The target was a phosphotransferase family protein from Glaesserella, possibly a single domain of it, and the binder was a 64-residue minibinder.

Target sequence: MVSKVIYANKTSALLAWLDGQTPSHFSQPLLEKLADQLACLHRFDWQAVRSTTKLTTLNLAERCQFLWQNLPLETQNSLNFTPPFQQISPYQQAICHHDIHLANLVEQDEKLFLIDWEYAAISDPALELALLFHNNPLSAEQKAFFLARYFAKSGFDPTACVAKMVEYQPEIEKLNRLWFRLSHFFDTIFQT

Starting binder: MITRERIDLSGRVPGIKSADIFTLRDPDDGDVLTLVFVHDVDGNTYIYSVSDEEFVLSDDLEDI

Backbone model:
Amino acid sequence: MVSKVIYANKTSALLAWLDGQTPSHFSQPLLEKLADQLACLHRFDWQAVRSTTKLTTLNLAERCQFLWQNLPLETQNSLNFTPPFQQISPYQQAICHHDIHLANLVEQDEKLFLIDWEYAAISDPALELALLFHNNPLSAEQKAFFLARYFAKSGFDPTACVAKMVEYQPEIEKLNRLWFRLSHFFDTIFQT
Amino acid sequence: MITRERIDLSGRVPGIKSADIFTLRDPDDGDVLTLVFVHDVDGNTYIYSVSDEEFVLSDDLEDI
């Protein structure tokens, strides 16, 4: 399998070194850099890169439905929810990473790199922010700081976007429960 | 403002066919984000971003 590779004119096999500077925690400077980078990313007209990327549009309800129907019946019956999953109209569409956590951040020479875009899709910035806050141990003060900077930079409407983040929260809980059950099932079957 | 460069990497980086590099300049404050789409020989695409335009890949870098 080919590793992620960055063009090596500046550094040989740049991808091979990227795991050396993973931050150990969410400092205020790190939150500033991340908010700025996401604001720029989410303002970018994703249609401009449509012909160069295989990114698909994410529909969260359809993703949840797909995961749910691939579970064994007994596992389906053990969950406290069933289809249909709630369709949520997006606040906006943008390129979203969807898997931001410390292990997917690399700092080098005061620059922030986001790596491992395995779950990236054309999606709602509000879903990205909700996932960021769901998956990371941020204090209420850190979240407020992050959002203030993000909205100032992106120009998105804080009231509308935060309301959308709240709509996503229950569906994110279901998504994570579904992923946990599905990945645990496959790990149990495939012991290699 | 968006500038684009495509780089042929076949034969130069093992297992990699090409890369597309997008430099996104925020028109309001001039901040830069670079998105790199790396296409391998098997048809997979890997993405990374960096909060700077320092990924000038060669003398052949051109705005698009």
């Amino acid at each position: 399998m080919v590793s992620k590779v960055i063009y090596a004119n500046k550094t040989s096999a740049l991808l091979a070194w990227l795991d050396g500077q993973t931050p150990s925690h969410f400092s205020q400077p790190l939150l500033e850099k991340l908010a700025d980078q996401l604001a720029c990313l989410h303002r970018f007209d994703w249609q401009a890169v449509r012909s160069t990327t295989k990114l698909t549009t994410l529909n969260l309800a359809e993703r949840c439905q797909f995961l749910w129907q691939n579970l064994p019946l007994e596992t389906q019956n053990s969950l406290n929810f069933t289809p249909p999953f709630q369709q949520i109209s997006p606040y906006q569409q943008a390129i979203c990473h969807h898997d931001i956590h410390l292990a997917n951040l690399v700092e080098q020479d005061e620059k922030l790199f986001l790596i491992d875009w395995e779950y990236a899709a054309i999606s709602d910035p509000a879903l990205e922010l909700a996932l960021l806050f769901h998956n990371n141990p941020l204090s209420a003060e850190q979240k407020a700081f992050f959002l203030a900077r993000y909205f100032a930079k992106s120009g998105f409407d804080p009231t509308a976007c935060v309301a959308k983040m709240v709509e996503y929260q229950p569906e994110i809980e279901k998504l994570n429960r579904l992923w946990f059950r599905l990945s645990h099932f496959f790990d149990t079957i495939f012991q290699t | 403002m968006i500038t684009r460069e495509r780089i042929d990497l076949s034969g130069r980086v093992p297992g990699i066919k090409s890369a597309d590099i997008f430099t996104l300049r925020d028109p309001d404050d001039g901040d830069v984000l670079t998105l790199v789409f790396v296409h391998d020989v098997d048809g997979n695409t890997y993405i990374y971003s960096v909060s700077d335009e320092e990924f000038v890949l060669s003398d052949d870098l051109e705005d698009i």

The site on the target spanned helical residues, including Gln37, Leu41 and Thr53, a strand running from Lys111 to Leu114, and loop residues such as Ile6, Phe44 and Trp117. All structures and binding outcomes described here were computed, not measured. Each mutant carried several swaps in the binder and was compared with the working design, the best so far.

## Mutant 1

Asp28Ala and Leu57Pro altered loops, and Val38Leu altered strand 3. The starting binder had no reliable placement on the target, so the old residues had no assignable contacts. The mutant was a poorer predicted binder. It too lacked a dependable pose, leaving the decline unexplained.

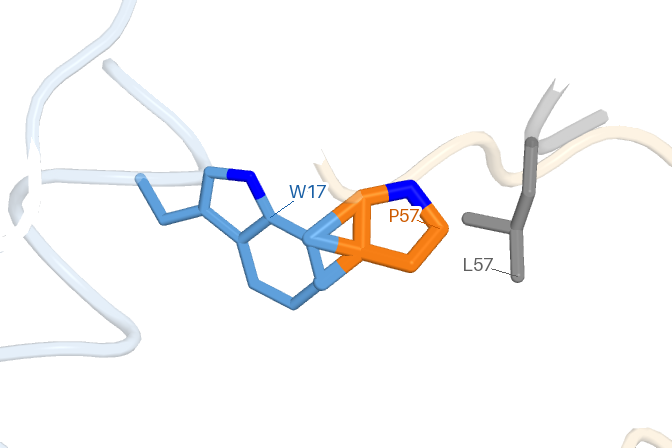
Leu57Pro near target Trp17, with the old binder laid onto the new pose; old side chains are gray, new ones orange and target residues blue. Each close-up shows one of several predicted models, with close polar atoms joined by dashes; the text goes by what most predictions agree on, which may be fewer bonds.

## Mutant 2

Ile2Ala and Ile7Leu in strand 1 accompanied Tyr46Phe in strand 4, all at positions without known partners. The result was a comparable predicted binder. Its placement remained uncertain, and the starting design was kept.

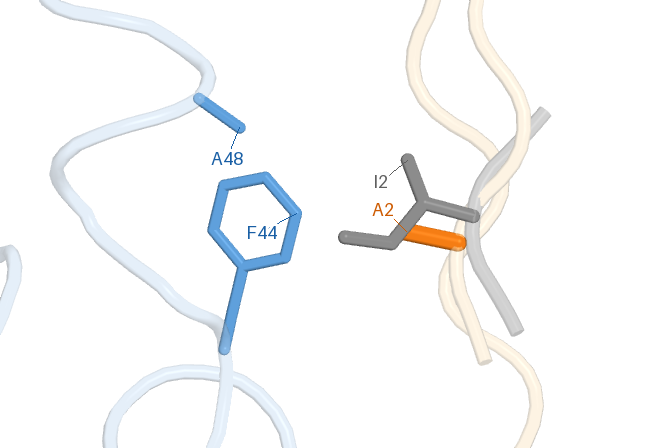
Ile2Ala with target Phe44 and Ala48.

## Mutant 3

Ser49Trp enlarged a strand 4 side chain, and Leu57Ile changed the branching of a loop residue. Neither original had defined contacts. Together they made a poorer predicted binder, with no trustworthy model of the complex to show why.

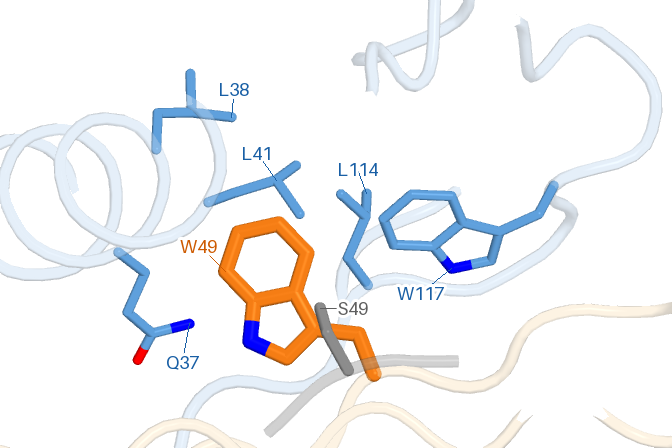
Ser49Trp with target Gln37, Leu41, Leu114 and Trp117.

## Mutant 4

Leu33Ser in strand 3 and the loop swap Leu57Pro replaced leucines with no established partners. A poorer predicted binder resulted, again without a settled position. Removing two hydrophobic side chains could have weakened the fold, although no contacts were available to support this.

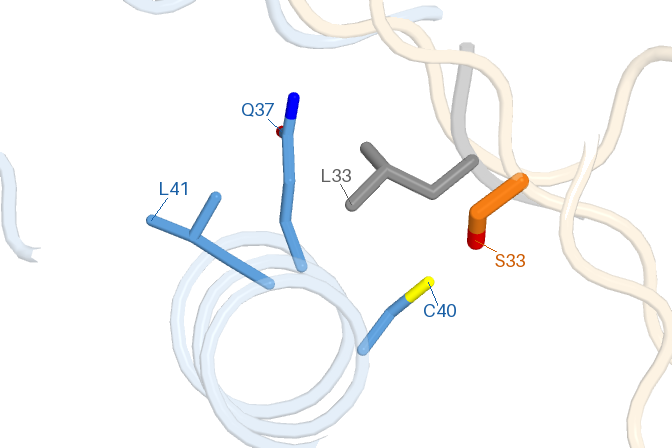
Leu33Ser with target Gln37, Cys40 and Leu41.

## Mutant 5

Asp31Asn removed a charge from strand 3, and Ser49Thr added a methyl group to strand 4. The old residues' contacts were unknown. Conservative as the swaps were, the mutant was a poorer predicted binder, and its uncertain docking offered no explanation.

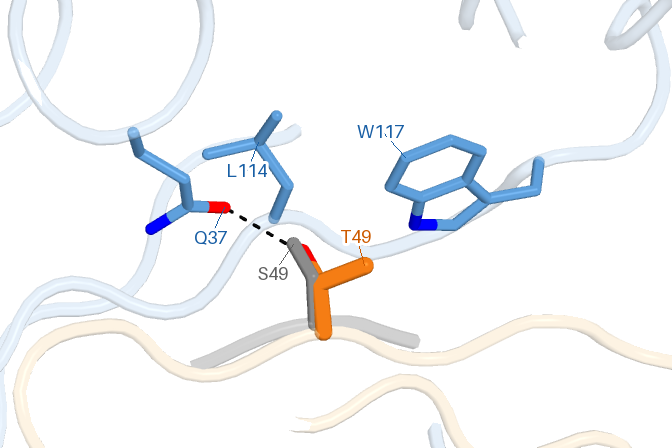
Ser49Thr with target Gln37, Leu114 and Trp117.

## Mutant 6

Arg12Phe in a loop was paired with Asp26Glu in strand 2, neither at a position with assigned contacts. This was a poorer predicted binder. No credible interface emerged, and the starting sequence remained the working design.

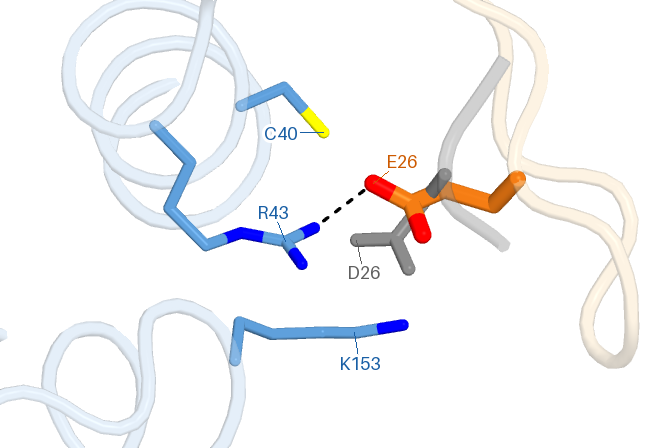
Asp26Glu with target Cys40, Arg43 and Lys153.

## Mutant 7

Leu24Gln in strand 2, Val50Ser in strand 4 and Ile64Leu at the C-terminus replaced hydrophobic residues with no defined partners. The mutant was a far better predicted binder, and all three swaps were carried forward.

The binder now had a well-defined pose. Its Gln24 hydrogen-bonded to the backbone of target Arg43 and Asp45 and lay against target Phe44. Binder Ser50 met target Phe113, and binder Leu64 met target Trp17. Glutamine's amide can pair with exposed backbone as leucine cannot, which may have helped fix the orientation, but no swap was tested alone.

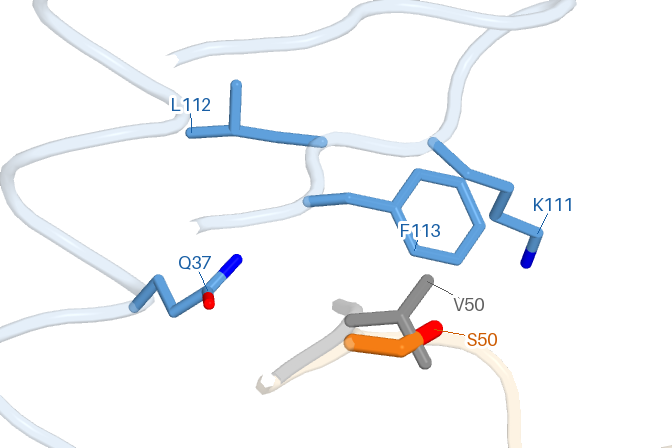
Val50Ser with target Gln37, Lys111, Leu112 and Phe113.

## Mutant 8

Ile7Tyr in strand 1 and Thr34Ile in strand 3 changed residues that made no persistent contact with the target. The pair gave a far poorer predicted binder, and the defined pose disappeared. Lost contacts could not explain this, so the effect may have acted through the binder's own sheet.

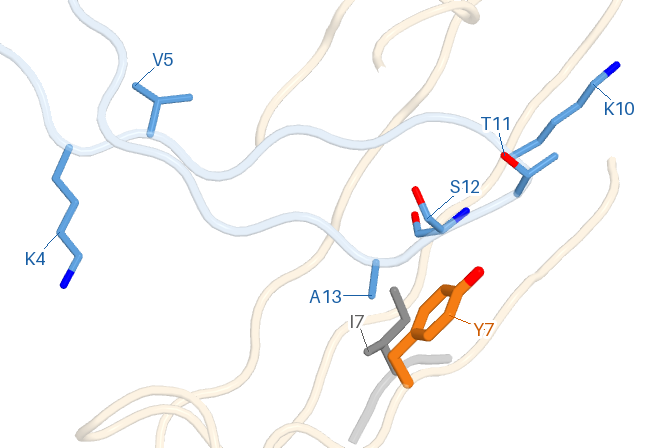
Ile7Tyr with target Lys4, Val5, Lys10 and Thr11.

## Mutant 9

Asp29Trp replaced a loop residue that formed a salt bridge with target Lys153. Ser49Ile replaced a strand 4 serine that hydrogen-bonded to target Gln37, paired its backbone with target Leu114 and touched target Trp117. Leu61Phe changed a loop residue with no lasting contact.

The mutant was a far poorer predicted binder and could no longer be placed reliably. Tryptophan cannot form the salt bridge, nor isoleucine the side-chain hydrogen bond, so either loss could have contributed.

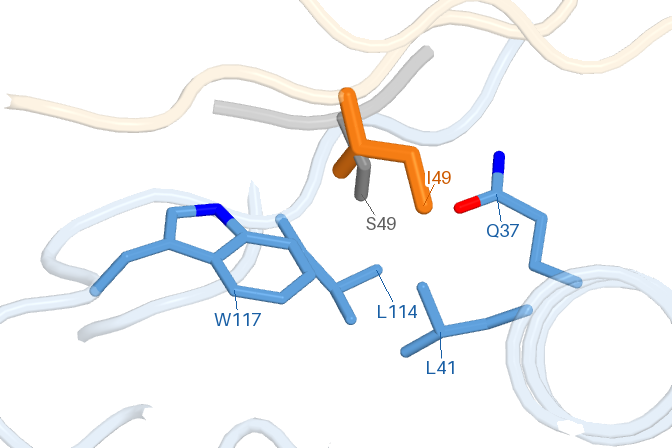
Ser49Ile with target Gln37, Leu41, Leu114 and Trp117.

## Mutant 10

Tyr48Val shrank a strand 4 residue that rested on target Phe113, while Asp52Pro changed a loop residue beside target Lys111. This better predicted binder became the working design, retaining both swaps.

Binder Val48 touched target Ile6, binder Pro52 stayed against target Lys111, and the pose moved. Binder Ile2 gained contacts with target Asp45 and Val49, and binder Phe22 with target Thr53. Binder Ser49 lost its hydrogen bond to target Gln37, while binder Asp31 and Leu35 stopped packing against target Lys153 and Trp117, respectively. A smaller side chain and stiffer loop may have allowed a more favorable seating.

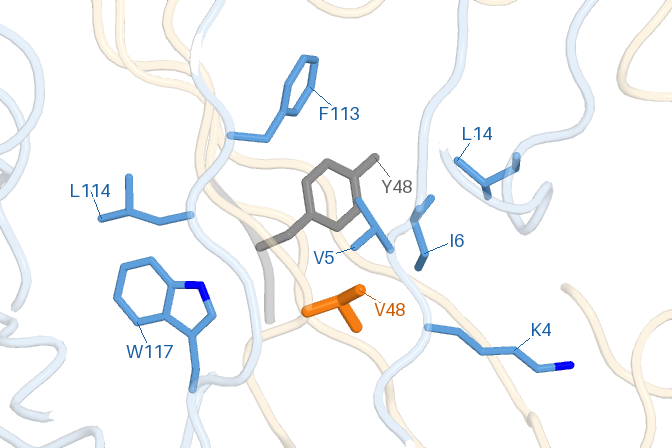
Tyr48Val with target Ile6, Leu14, Phe113 and Trp117.

## Mutant 11

Phe22Gln removed a strand 2 ring nestled among target Phe44, Val49, Thr52 and Thr53. Asp60Gly and Leu61Val altered loop residues without stable contacts. The outcome was a poorer predicted binder.

Of those partners, binder Gln22 kept only target Val49. In the shifted pose, binder Phe37 also left target Leu55, and binder Asp31 traded packing on target Cys40 for Lys153. Glutamine probably covered this largely nonpolar patch less well than the ring had.

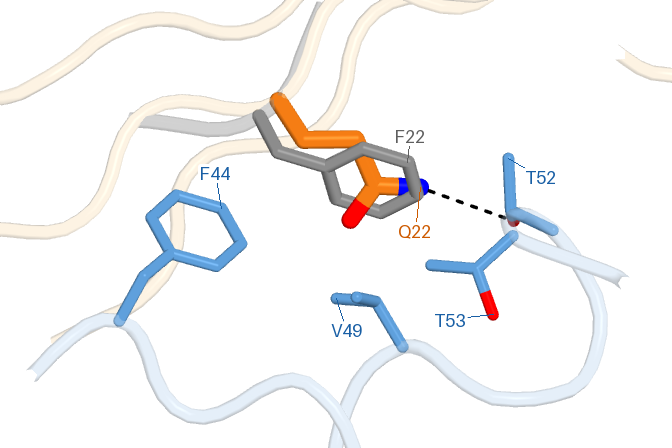
Phe22Gln with target Phe44, Val49, Thr52 and Thr53.

## Mutant 12

Val38Asn in strand 3 and Val48Arg in strand 4 replaced valines that respectively grazed and packed against target Ile6. Glu53His changed a loop residue lying against target Lys111. These swaps yielded a far poorer predicted binder, with no dependable pose. Polar and charged groups were plausibly ill suited to the hydrophobic surface of target Ile6, though the histidine may also have mattered.

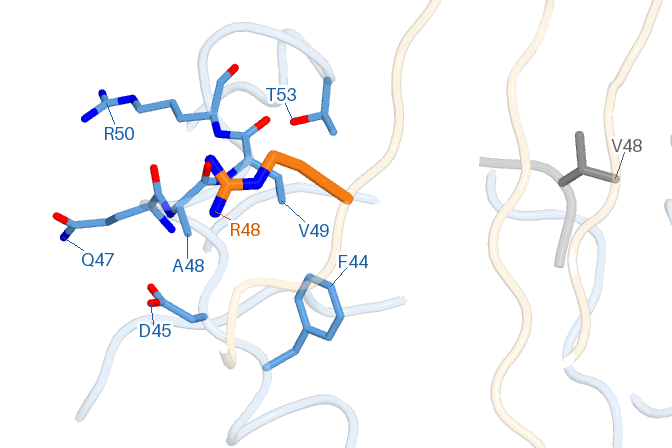
Val48Arg with target Phe44, Asp45, Val49 and Arg50, the mutant laid onto the earlier design's pose.

## Mutant 13

Leu35Glu replaced a strand 3 leucine that contacted target Leu41 and Phe44. In strand 4, Val48Phe enlarged the residue on target Ile6, and Ser49Met replaced a serine that only brushed target Val5, Leu114 and Trp117. The mutant was a far poorer predicted binder.

Binder Glu35 retained only target Phe44. Binder Phe48 reached target Ile6 and Leu14, binder Met49 touched target Phe113, and the backbone of binder Ser50 hydrogen-bonded to target Gln37. The cost of placing a carboxylate on a hydrophobic patch may have outweighed these additions.

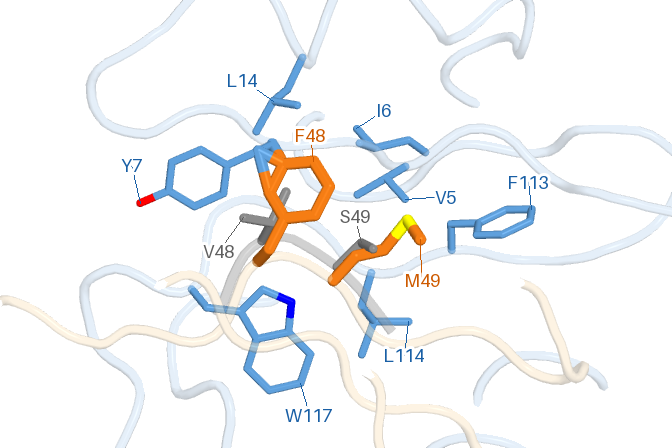
Val48Phe and Ser49Met with target Ile6, Leu14, Phe113 and Trp117.

## Mutant 14

In strand 3, Leu33Ile changed a residue touching target Gln37, Cys40, Leu41 and Phe44, and Val38Phe enlarged one that skimmed target Ile6. Ile47Leu changed a strand 4 residue against target Leu55 and Trp117. The combination was a better predicted binder and was adopted as the working design.

Binder Phe38 covered target Ile6 and Ala8. Binder Ile33 kept target Cys40 and Leu41, and binder Leu47 kept target Trp117. Only the ring gained a partner, making it a plausible contributor, but its effect was not isolated.

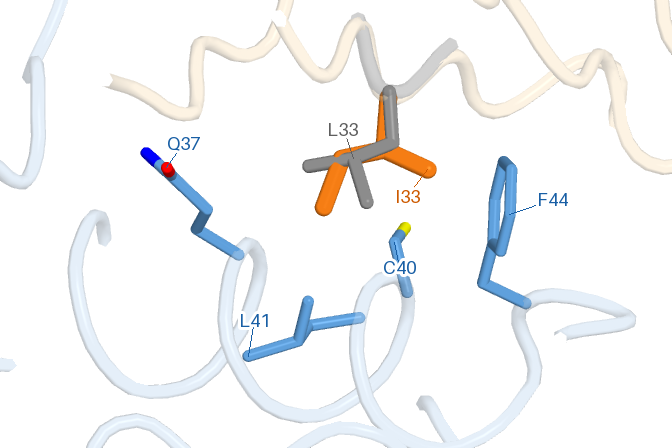
Leu33Ile with target Gln37, Cys40, Leu41 and Phe44.

## Mutant 15

Tyr46Asp replaced a strand 4 ring lying along target Lys10, and Glu53Asp shortened a loop residue against target Lys111. A poorer predicted binder followed.

Binder Asp46 only grazed target Thr11 and Trp117, while binder Asp53 stayed on target Lys111. The pose shifted, adding some packing elsewhere but separating binder Ile2 from target Val49 and binder Phe37 from target Leu55. The hydrogen bond from binder Ser50 to target Gln37 also broke, and these losses may explain the decline.

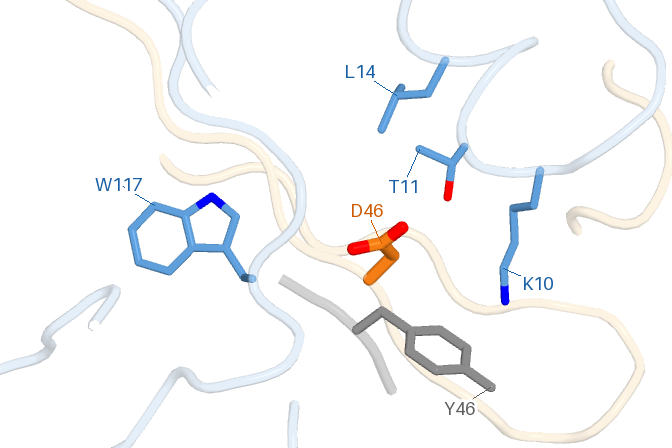
Tyr46Asp with target Lys10, Thr11, Leu14 and Trp117.

## Mutant 16

Tyr46Asp again removed the ring from target Lys10, this time with Asp60Leu at a loop position lacking steady contacts. The mutant was neither a better nor a poorer predicted binder, and the working design stood.

Binder Asp46 formed a salt bridge with target Lys10, and binder Leu60 and Val13 reached target Trp17. As the pose shifted, binder Ile2, Leu35 and Phe37 lost target Val49, Leu41 and Leu55, respectively. Gains and losses apparently balanced, suggesting that aspartate's effect at binder position 46 depended on the accompanying swap.

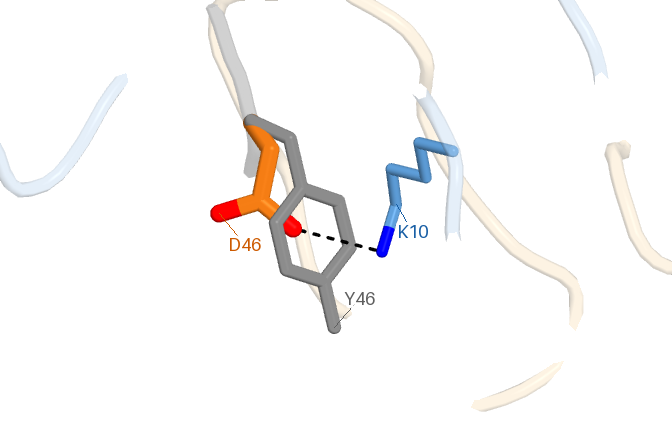
Tyr46Asp with target Lys10.

## The overall best design

Mutant 14 was the best overall, with a confidently modelled interface, and was a far better predicted binder than the start. It carried Leu24Gln, Leu33Ile, Val38Phe, Ile47Leu, Tyr48Val, Val50Ser, Asp52Pro and Ile64Leu.

Final sequence: MITRERIDLSGRVPGIKSADIFTQRDPDDGDVITLVFFHDVDGNTYLVSSSPEEFVLSDDLEDL

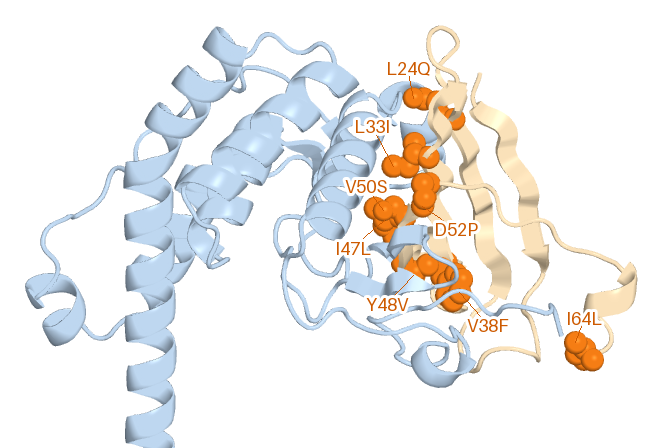
The whole final complex, with the target pale blue, the binder pale orange and side chains that differ from the start as orange spheres.

The predictions favored a sheet presenting mostly hydrophobic side chains. On the binder, Ile2 and Phe22 covered target Phe44 and Val49, Ile33 and Leu35 covered target Leu41, and Phe37 met target Thr53 and Leu55. Binder Leu47 rested on target Trp117, while binder Ile21, Val36, Phe38 and Phe55 gathered around target Ile6.

Polar residues were favored where they had specific partners. Binder Gln24 hydrogen-bonded to the target backbone at Arg43 and Asp45. Binder Ser50 hydrogen-bonded to target Gln37 and paired its backbone with target Leu114, as binder Ser49 once had. Binder Asp26 and Asp31 formed salt bridges with target Arg43 and Lys153, respectively.

The predictions disfavored mutants with polar or charged residues at binder positions 22, 35, 38 or 48, or anything larger than serine at binder position 49. Because the swaps always came in groups, these preferences remain inferences.